The target is a cobalamin-binding protein from Chloroflexota, and the binder is a minibinder of 66 residues.

Target sequence: MEISPEYQNLINAIENGDSQEGVSEAKKLNDSGHKIEDIFEKAIVPCLQDIGDRFSRLELFLPEMMEAADVVKAIHKEMESRLEAGQKVASSGKVVIGTVFGDIHDIGKNIVSSMLEVNGFEVYDLGINVSAQDFVRRARETDADIIAMSSLLTTSIPYMSDVIELLQSNENDRKRFKVLVGGGPMTPEAAKKIGSDGFGKDASDAVKQARALVTK
Starting binder sequence: MSERERRLIRRRRRELLAFIERLQDFIEDSEPPGKSSSRFRRIFRRIYLMLIAFLQQALQEIEERE

Nothing here was measured in a laboratory: the structures are computed models, and each effect is called from a structure prediction model's own score for the interface.

The first design swaps leucine 55 to phenylalanine, with the starting binder as the parent. Leu55 sits in the binder's second helix and rests against the target's Phe55 and Met65. Once the swap is made, the binder is predicted to grip the target more loosely than the parent does. The whole binder shifts in the model. The new Phe55 lies against the target's Gly52, while the binder's Leu16 and Phe19 both lose the target's Leu62, and Phe19 also loses Met66. New contacts from the binder's Arg12 and Glu15 do not seem to make up for this. A likely reason is size: the larger ring may not fit where leucine does. The parent is unchanged.

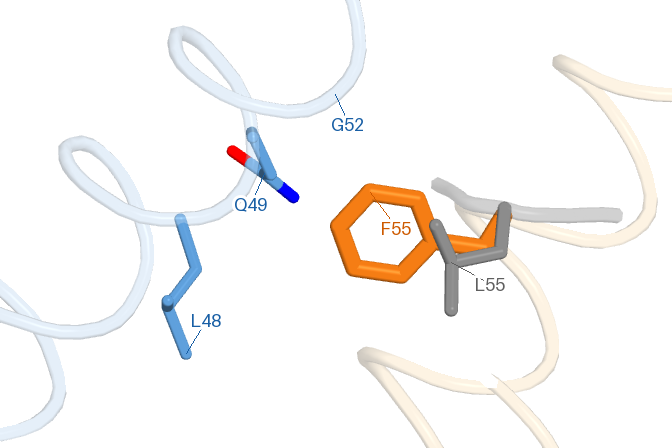
Close-up of leucine 55 to phenylalanine, with the old side chain in gray, the new one in orange and the target's Leu48, Gln49 and Gly52 in blue. Dashes in these pictures mark polar contacts in a single prediction; a bond that most other predictions lack is treated as absent in the text.

The next design makes two swaps, serine 36 to aspartate and phenylalanine 54 to valine. Ser36 lies in the loop between the helices and has no lasting contact with the target. Phe54, in the second helix, covers the target's Gln49 and Gly52. The interface after the two swaps is plausibly far less stable, by prediction. The model cannot settle on a placement for this binder, so there are no new contacts to read. Valine is smaller than phenylalanine and has no ring, which may matter, but the pair leaves the blame undivided. The starting binder remains the parent.

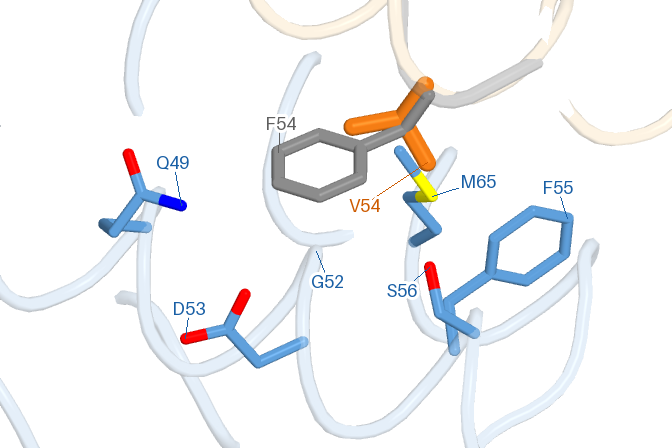
Close-up of phenylalanine 54 to valine, with the variant laid onto the earlier design's pose and the target's Gln49, Gly52, Asp53, Phe55, Ser56 and Met65 drawn.

Another pair follows: serine 30 to alanine and phenylalanine 40 to tyrosine. Ser30, near the end of the first helix, only grazes the target's His76 and Glu80. Phe40, early in the second helix, packs against the target's Ile36, Met79, Glu80 and Leu83. The complex with this variant is predicted to bind about as tightly as the parent. Tyr40 keeps Ile36 and Leu83 but gives up the other two. Elsewhere the binder's Arg39 gains a salt bridge with the target's Glu37 and Ile47 gains Val45, while Ile43 loses Val118 and Tyr48 loses Lys73. Gains and losses plausibly cancel. The swaps are not carried forward.

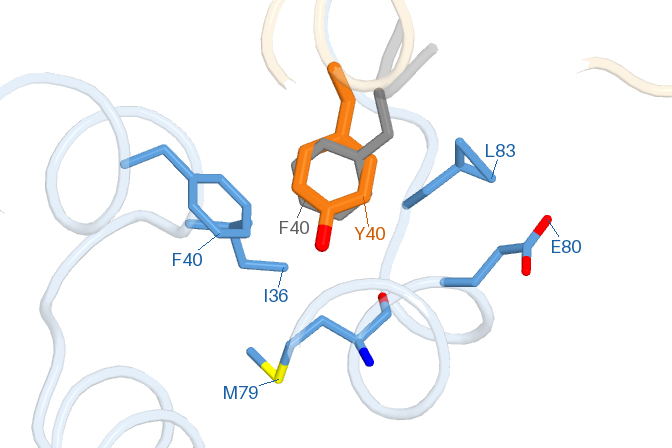
Close-up of phenylalanine 40 to tyrosine, with the target's Ile36, Phe40, Met79, Glu80 and Leu83 drawn.

Position 54 returns in the next design, with phenylalanine 54 to methionine alongside serine 37 to asparagine. Phe54 still covers the target's Gln49 and Gly52, and Ser37, in the loop, makes no lasting contact. Together the swaps are expected to weaken binding. Yet Met54 keeps both of the old contacts and adds the target's Met65, and Asn37 still touches nothing steadily. The contacts therefore do not explain the result, though the loss of an aromatic ring is one possibility. The parent stays as it was.

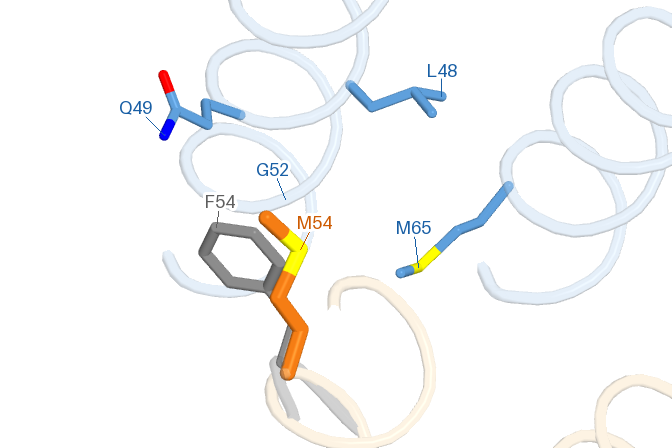
Close-up of phenylalanine 54 to methionine, with the target's Leu48, Gln49, Gly52 and Met65 drawn.

Now leucine 16 to glutamate is joined with phenylalanine 54 to glutamine. Leu16, in the first helix, packs on the target's Leu62, and Phe54 has the same two neighbors as before. Once both swaps are made, the binder is predicted to grip the target much more loosely than the parent does. No reliable placement emerges from the model. Each swap puts a polar or charged group where an oily one was, which probably suits this surface poorly, but the two effects cannot be separated. Neither swap is kept.

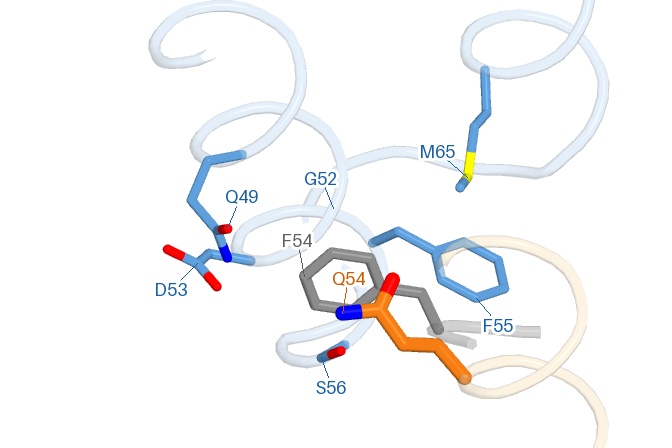
Close-up of phenylalanine 54 to glutamine, with the variant laid onto the earlier design's pose and the target's Gln49, Gly52, Asp53, Phe55, Ser56 and Met65 drawn.

The following design swaps proline 33 to asparagine and arginine 46 to tyrosine. Pro33 is a loop residue without a steady target contact. Arg46, in the second helix, lies against the target's Ile111. The interface after these swaps is plausibly more stable, by prediction. Tyr46 keeps Ile111 and also reaches the target's Val45 and Met115, while Asn33 still touches nothing steadily. An aromatic side chain probably suits these oily neighbors better than a charged one, although the pair was not tested apart. This design, with Asn33 and Tyr46, becomes the parent.

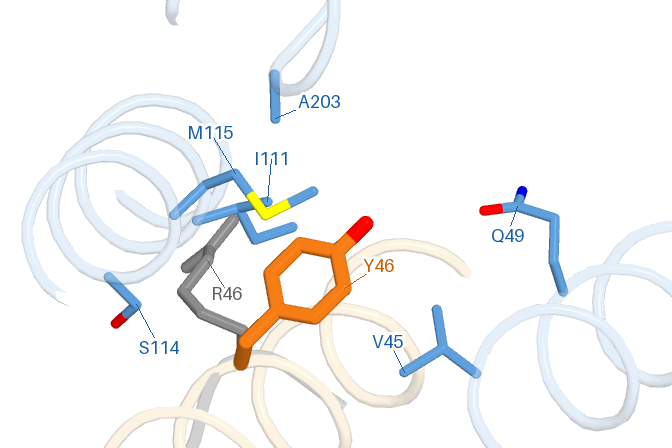
Close-up of arginine 46 to tyrosine, with the target's Val45, Gln49, Ile111, Ser114, Met115 and Ala203 drawn.

On the new parent, phenylalanine 40 to tyrosine is tried again, this time with isoleucine 47 to tryptophan. Phe40 now packs against the target's Ile36, Phe40, His76, Met79, Glu80 and Leu83. Ile47, one of the second helix's oily residues, touches Val45, Leu48 and Val72. The complex with this double variant is predicted to bind far less tightly than the parent. The model again finds no dependable placement. Tyrosine 40 was tolerated in an earlier pairing, so the much bulkier tryptophan is the likelier culprit, but it was never tried alone. The parent keeps Phe40 and Ile47.

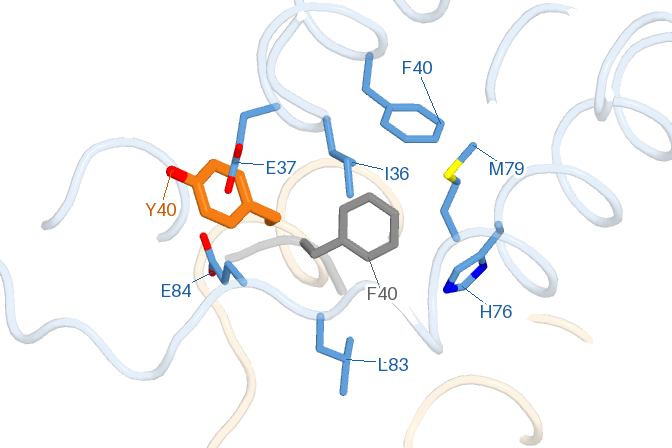
Close-up of phenylalanine 40 to tyrosine, with the variant laid onto the earlier design's pose and the target's Ile36, Glu37, Phe40, His76, Met79, Leu83 and Glu84 drawn.

A single swap comes next, phenylalanine 44 to leucine. Phe44, in the second helix, packs on the target's Phe40, Val72 and His76. The swap is expected to improve binding. Leu44 keeps Phe40 and His76 but loses Val72. Nearby, the binder's Ala53 gains the target's Ile111, while Phe40 loses Met79, Ile47 loses Val72 and Tyr48 loses a hydrogen bond to His76. More contacts go than come, so the tally does not explain the gain; perhaps the smaller side chain eases crowding. Leu44 is carried forward in the new parent.

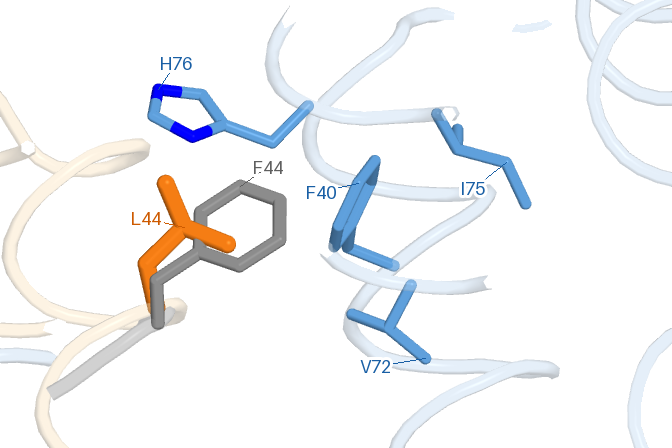
Close-up of phenylalanine 44 to leucine, with the target's Phe40, Val72, Ile75 and His76 drawn.

The next design combines serine 36 to leucine with leucine 55 to phenylalanine. Ser36 has no steady contact, and Leu55 packs on the target's Phe55 and Met65. Once these swaps are in place, the binder is predicted to grip the target much more loosely than the parent does. The binder moves again. Its Phe55 now meets the target's Leu62, Met65 and Met66, and Leu36 merely brushes Glu80 and Glu84. Meanwhile Phe19 loses Leu62, Phe26 loses Ala69, and Arg22 loses its salt bridge with the target's Asp70. The larger ring may be displacing the first helix, as phenylalanine 55 also came with a shift when tried alone. The parent does not change.

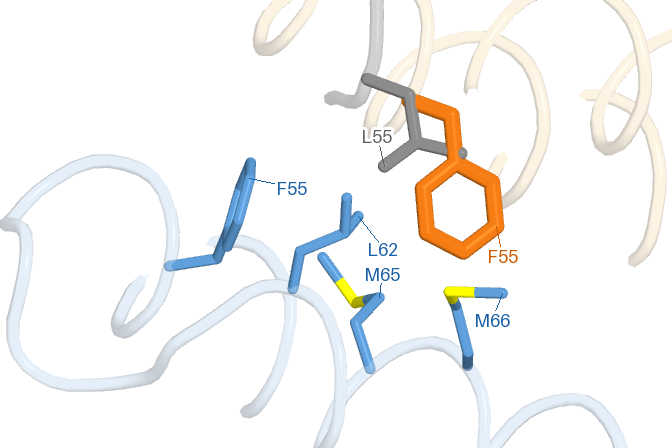
Close-up of leucine 55 to phenylalanine, with the target's Phe55, Leu62, Met65 and Met66 drawn.

Arginine 65 to methionine alters the far end of the second helix, where Arg65 has no steady contact with the target. The interface after the swap is plausibly as stable as before, by prediction. Met65 touches nothing steadily either, which is probably why so large a change in chemistry matters so little. The parent keeps its arginine.

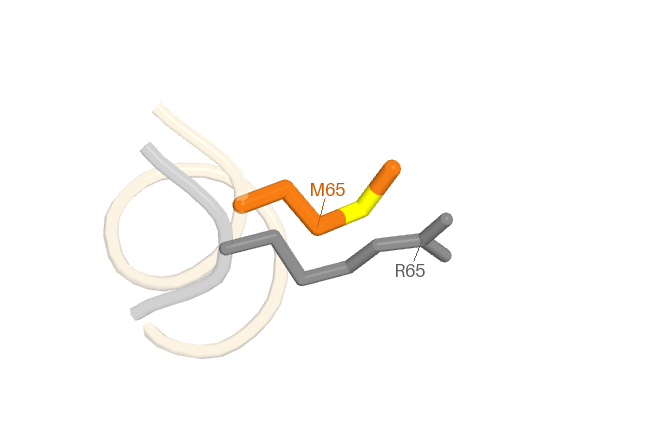
Close-up of arginine 65 to methionine, with no target residue close enough to be drawn.

Glutamate 15 to lysine reverses a charge in the first helix, where Glu15 just grazes the target's Leu62. The complex with this variant is predicted to bind about as tightly as the parent. Lys15 grazes the same leucine. The binder's Arg39 gains a salt bridge with the target's Glu37 but loses Val89, and Ile43 loses Phe40. With no charged partner at position 15 before or after, the sign of the charge plausibly counts for little. Glu15 stays in the parent.

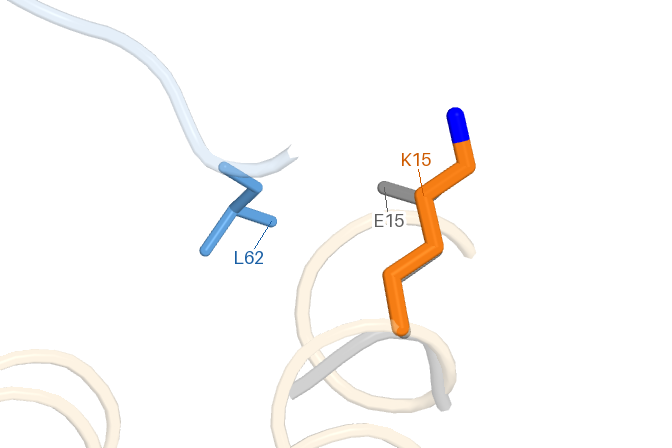
Close-up of glutamate 15 to lysine, with the target's Leu62 drawn.

Phenylalanine 26 to isoleucine affects the later part of the first helix, where Phe26 packs on the target's Ala69 and Lys73. The swap is expected to weaken binding. Ile26 holds on to Lys73 but not Ala69. The binder's Asp29 also loses its salt bridge with Lys73, Ala53 loses Ile111 and Phe54 loses Asp53, against one gain, Phe40 on Met79. The smaller, non-aromatic side chain probably covers this patch less well. Phe26 is retained.

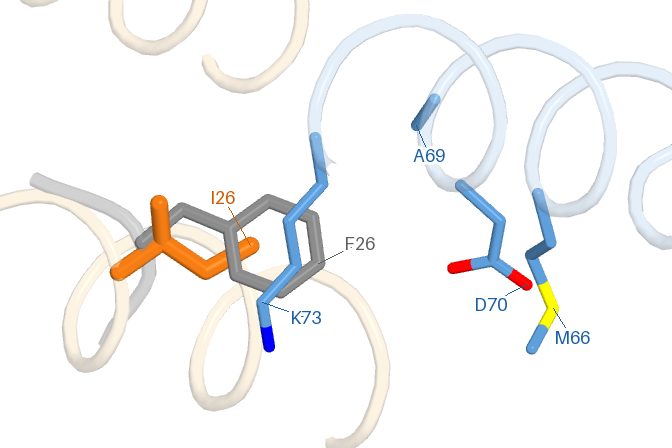
Close-up of phenylalanine 26 to isoleucine, with the target's Met66, Ala69, Asp70 and Lys73 drawn.

Serine 36 to leucine now appears with phenylalanine 54 to leucine. Ser36 still lacks a steady contact, and in this parent Phe54 packs on the target's Gly52 and Asp53. Once both swaps are made, the binder is predicted to grip the target much more loosely than the parent does. Leu54 keeps Gly52 and gains Phe55 and Met65, while Leu36 only skims Gly86. The binder's Tyr46 gains a hydrogen bond to Gln49, and the side chain of Arg42 loses one to the backbone of the target's Glu117. Such modest changes do not account for so large a drop. The parent stands.

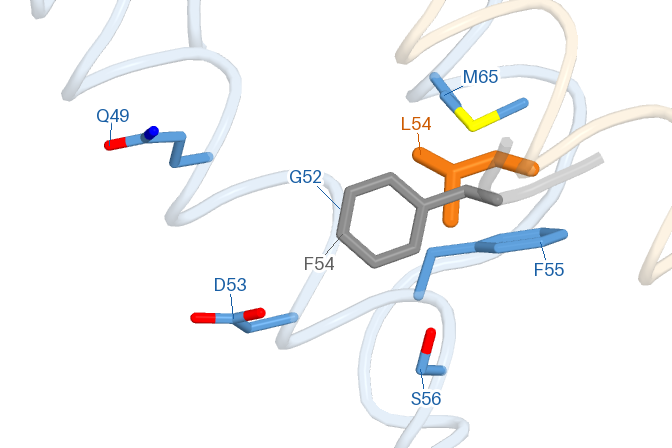
Close-up of phenylalanine 54 to leucine, made alongside serine 36 to leucine, with the target's Gln49, Gly52, Asp53, Phe55, Ser56 and Met65 drawn.

The same leucine at position 54 is then paired with lysine 35 to glycine. Lys35 is a loop residue with no steady contact, and Phe54 again starts on Gly52 and Asp53. The interface after these swaps is plausibly far less stable, by prediction. The model gives no trustworthy placement. Glycine may loosen the loop, but this pair cannot show whether that matters. Both original residues remain.

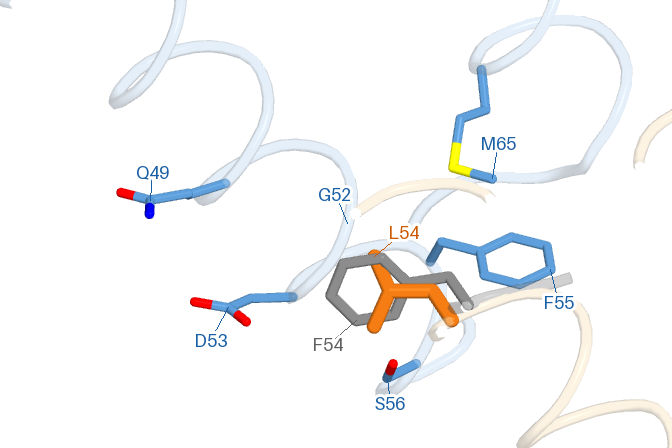
Close-up of phenylalanine 54 to leucine, made alongside lysine 35 to glycine, with the target's Gln49, Gly52, Asp53, Phe55, Ser56 and Met65 drawn.

Phenylalanine 54 to leucine is next made alone, taking the ring away from the target's Gly52 and Asp53. The complex with this variant is predicted to bind far less tightly than the parent. Leu54 touches only Gln49. Arg42 exchanges its hydrogen bond to the backbone of Glu117 for a salt bridge with that residue, Arg39 trades Val89 for Val118, and Tyr46 loses Ser114. This isolates the swap: leucine 54 is enough for a large predicted loss without any partner. The aromatic ring itself is probably important. Phe54 stays.

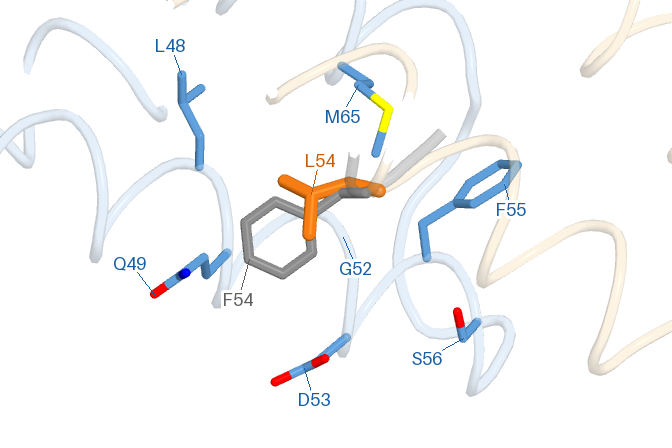
Close-up of phenylalanine 54 to leucine, made alone, with the target's Leu48, Gln49, Gly52, Asp53, Phe55, Ser56 and Met65 drawn.

Phenylalanine 19 to tyrosine adds a single hydroxyl group in the first helix, where Phe19 packs on the target's Leu62 and Met66. The swap is expected to weaken binding greatly. Tyr19 keeps Met66, gains Ala69 and forms a hydrogen bond to the target's Asp70, but it loses Leu62. Arg22 loses its salt bridge with that same Asp70 and ends up near the like charge of Lys73, while Phe26 leaves Ala69 and Lys73 for His76. The new hydrogen bond plausibly costs more than it brings, by disturbing the charge pairing beside it. The parent retains Phe19.

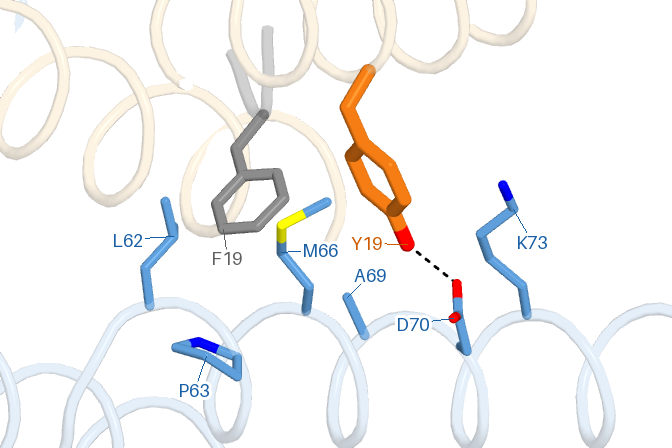
Close-up of phenylalanine 19 to tyrosine, with the target's Leu62, Pro63, Met66, Ala69, Asp70 and Lys73 drawn.

Arginine 12 to alanine is combined with lysine 35 to glycine. Arg12, in the first helix, grazes the target's Phe55, and Lys35 has no steady contact. Once the two swaps are made, the binder is predicted to grip the target much more loosely than the parent does. The binder shifts, and Ala12 now packs on the target's Leu62 and Met66. Leu8 and Arg11 also move onto this patch, while Leu16 and Phe19 lose their places there. Small alanine probably fills the space less well than those two residues did, but the pair does not show which swap causes the shift. Neither is adopted.

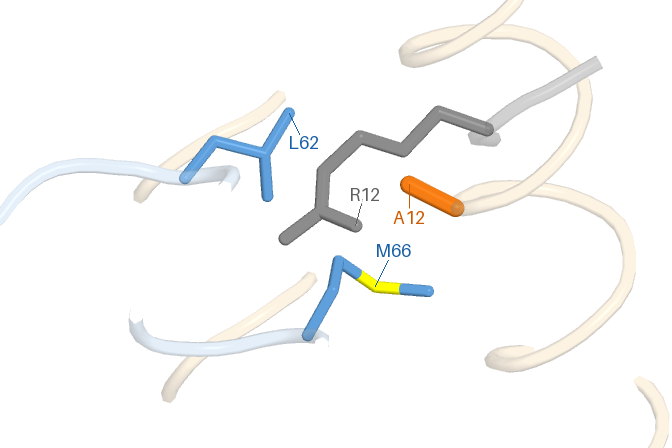
Close-up of arginine 12 to alanine, with the old binder laid onto the new pose and the target's Leu62 and Met66 drawn.

The overall best is therefore the parent carrying asparagine 33, leucine 44 and tyrosine 46, which is predicted to bind far better than the starting binder.

Best binder sequence: MSERERRLIRRRRRELLAFIERLQDFIEDSEPNGKSSSRFRRILRYIYLMLIAFLQQALQEIEERE

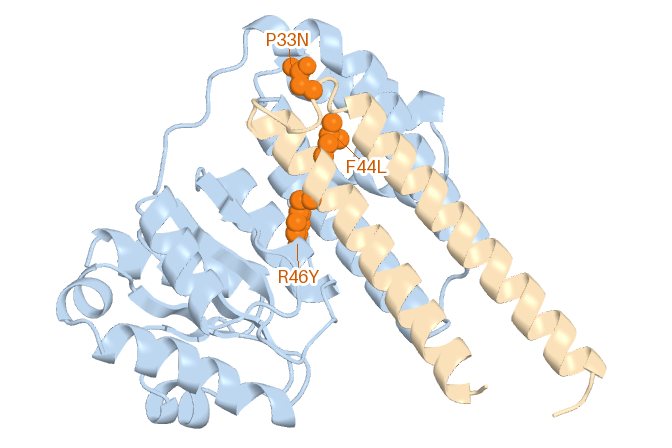
The whole complex of the best design, with the target in pale blue, the binder in pale orange and the side chains that differ from the start shown as orange spheres.

The predictions favor a binder that lays two helices with oily faces on this target and keeps charged residues beside them. In the first helix, Phe19 and Phe26 meet the target's Leu62, Met66, Ala69 and Lys73; tyrosine at 19 and isoleucine at 26 both look worse. Leu16 shares Leu62, but its swap to glutamate was tested only with a change at 54. Arg22 and Asp29 pair with the target's Asp70 and Lys73, and designs that lost either salt bridge fared worse, though always with other changes.

In the second helix, position 54 calls for phenylalanine: valine, methionine, glutamine and leucine all score worse, and leucine does so even alone. Position 55 favors leucine over phenylalanine. Leucine at 44 is favored over phenylalanine, and tyrosine at 46 appears to suit the target's Val45 and Met115, although it arrived together with asparagine 33. Phe40 may tolerate tyrosine, while tryptophan at 47 is suspect but unproven. Positions 15 and 65, which hardly meet the target, accept change without much effect. The loop is less certain, since its swaps were always made in pairs. What to avoid, on these predictions, is extra bulk at 55, a hydroxyl at 19, and the loss of the ring at 26 or 54.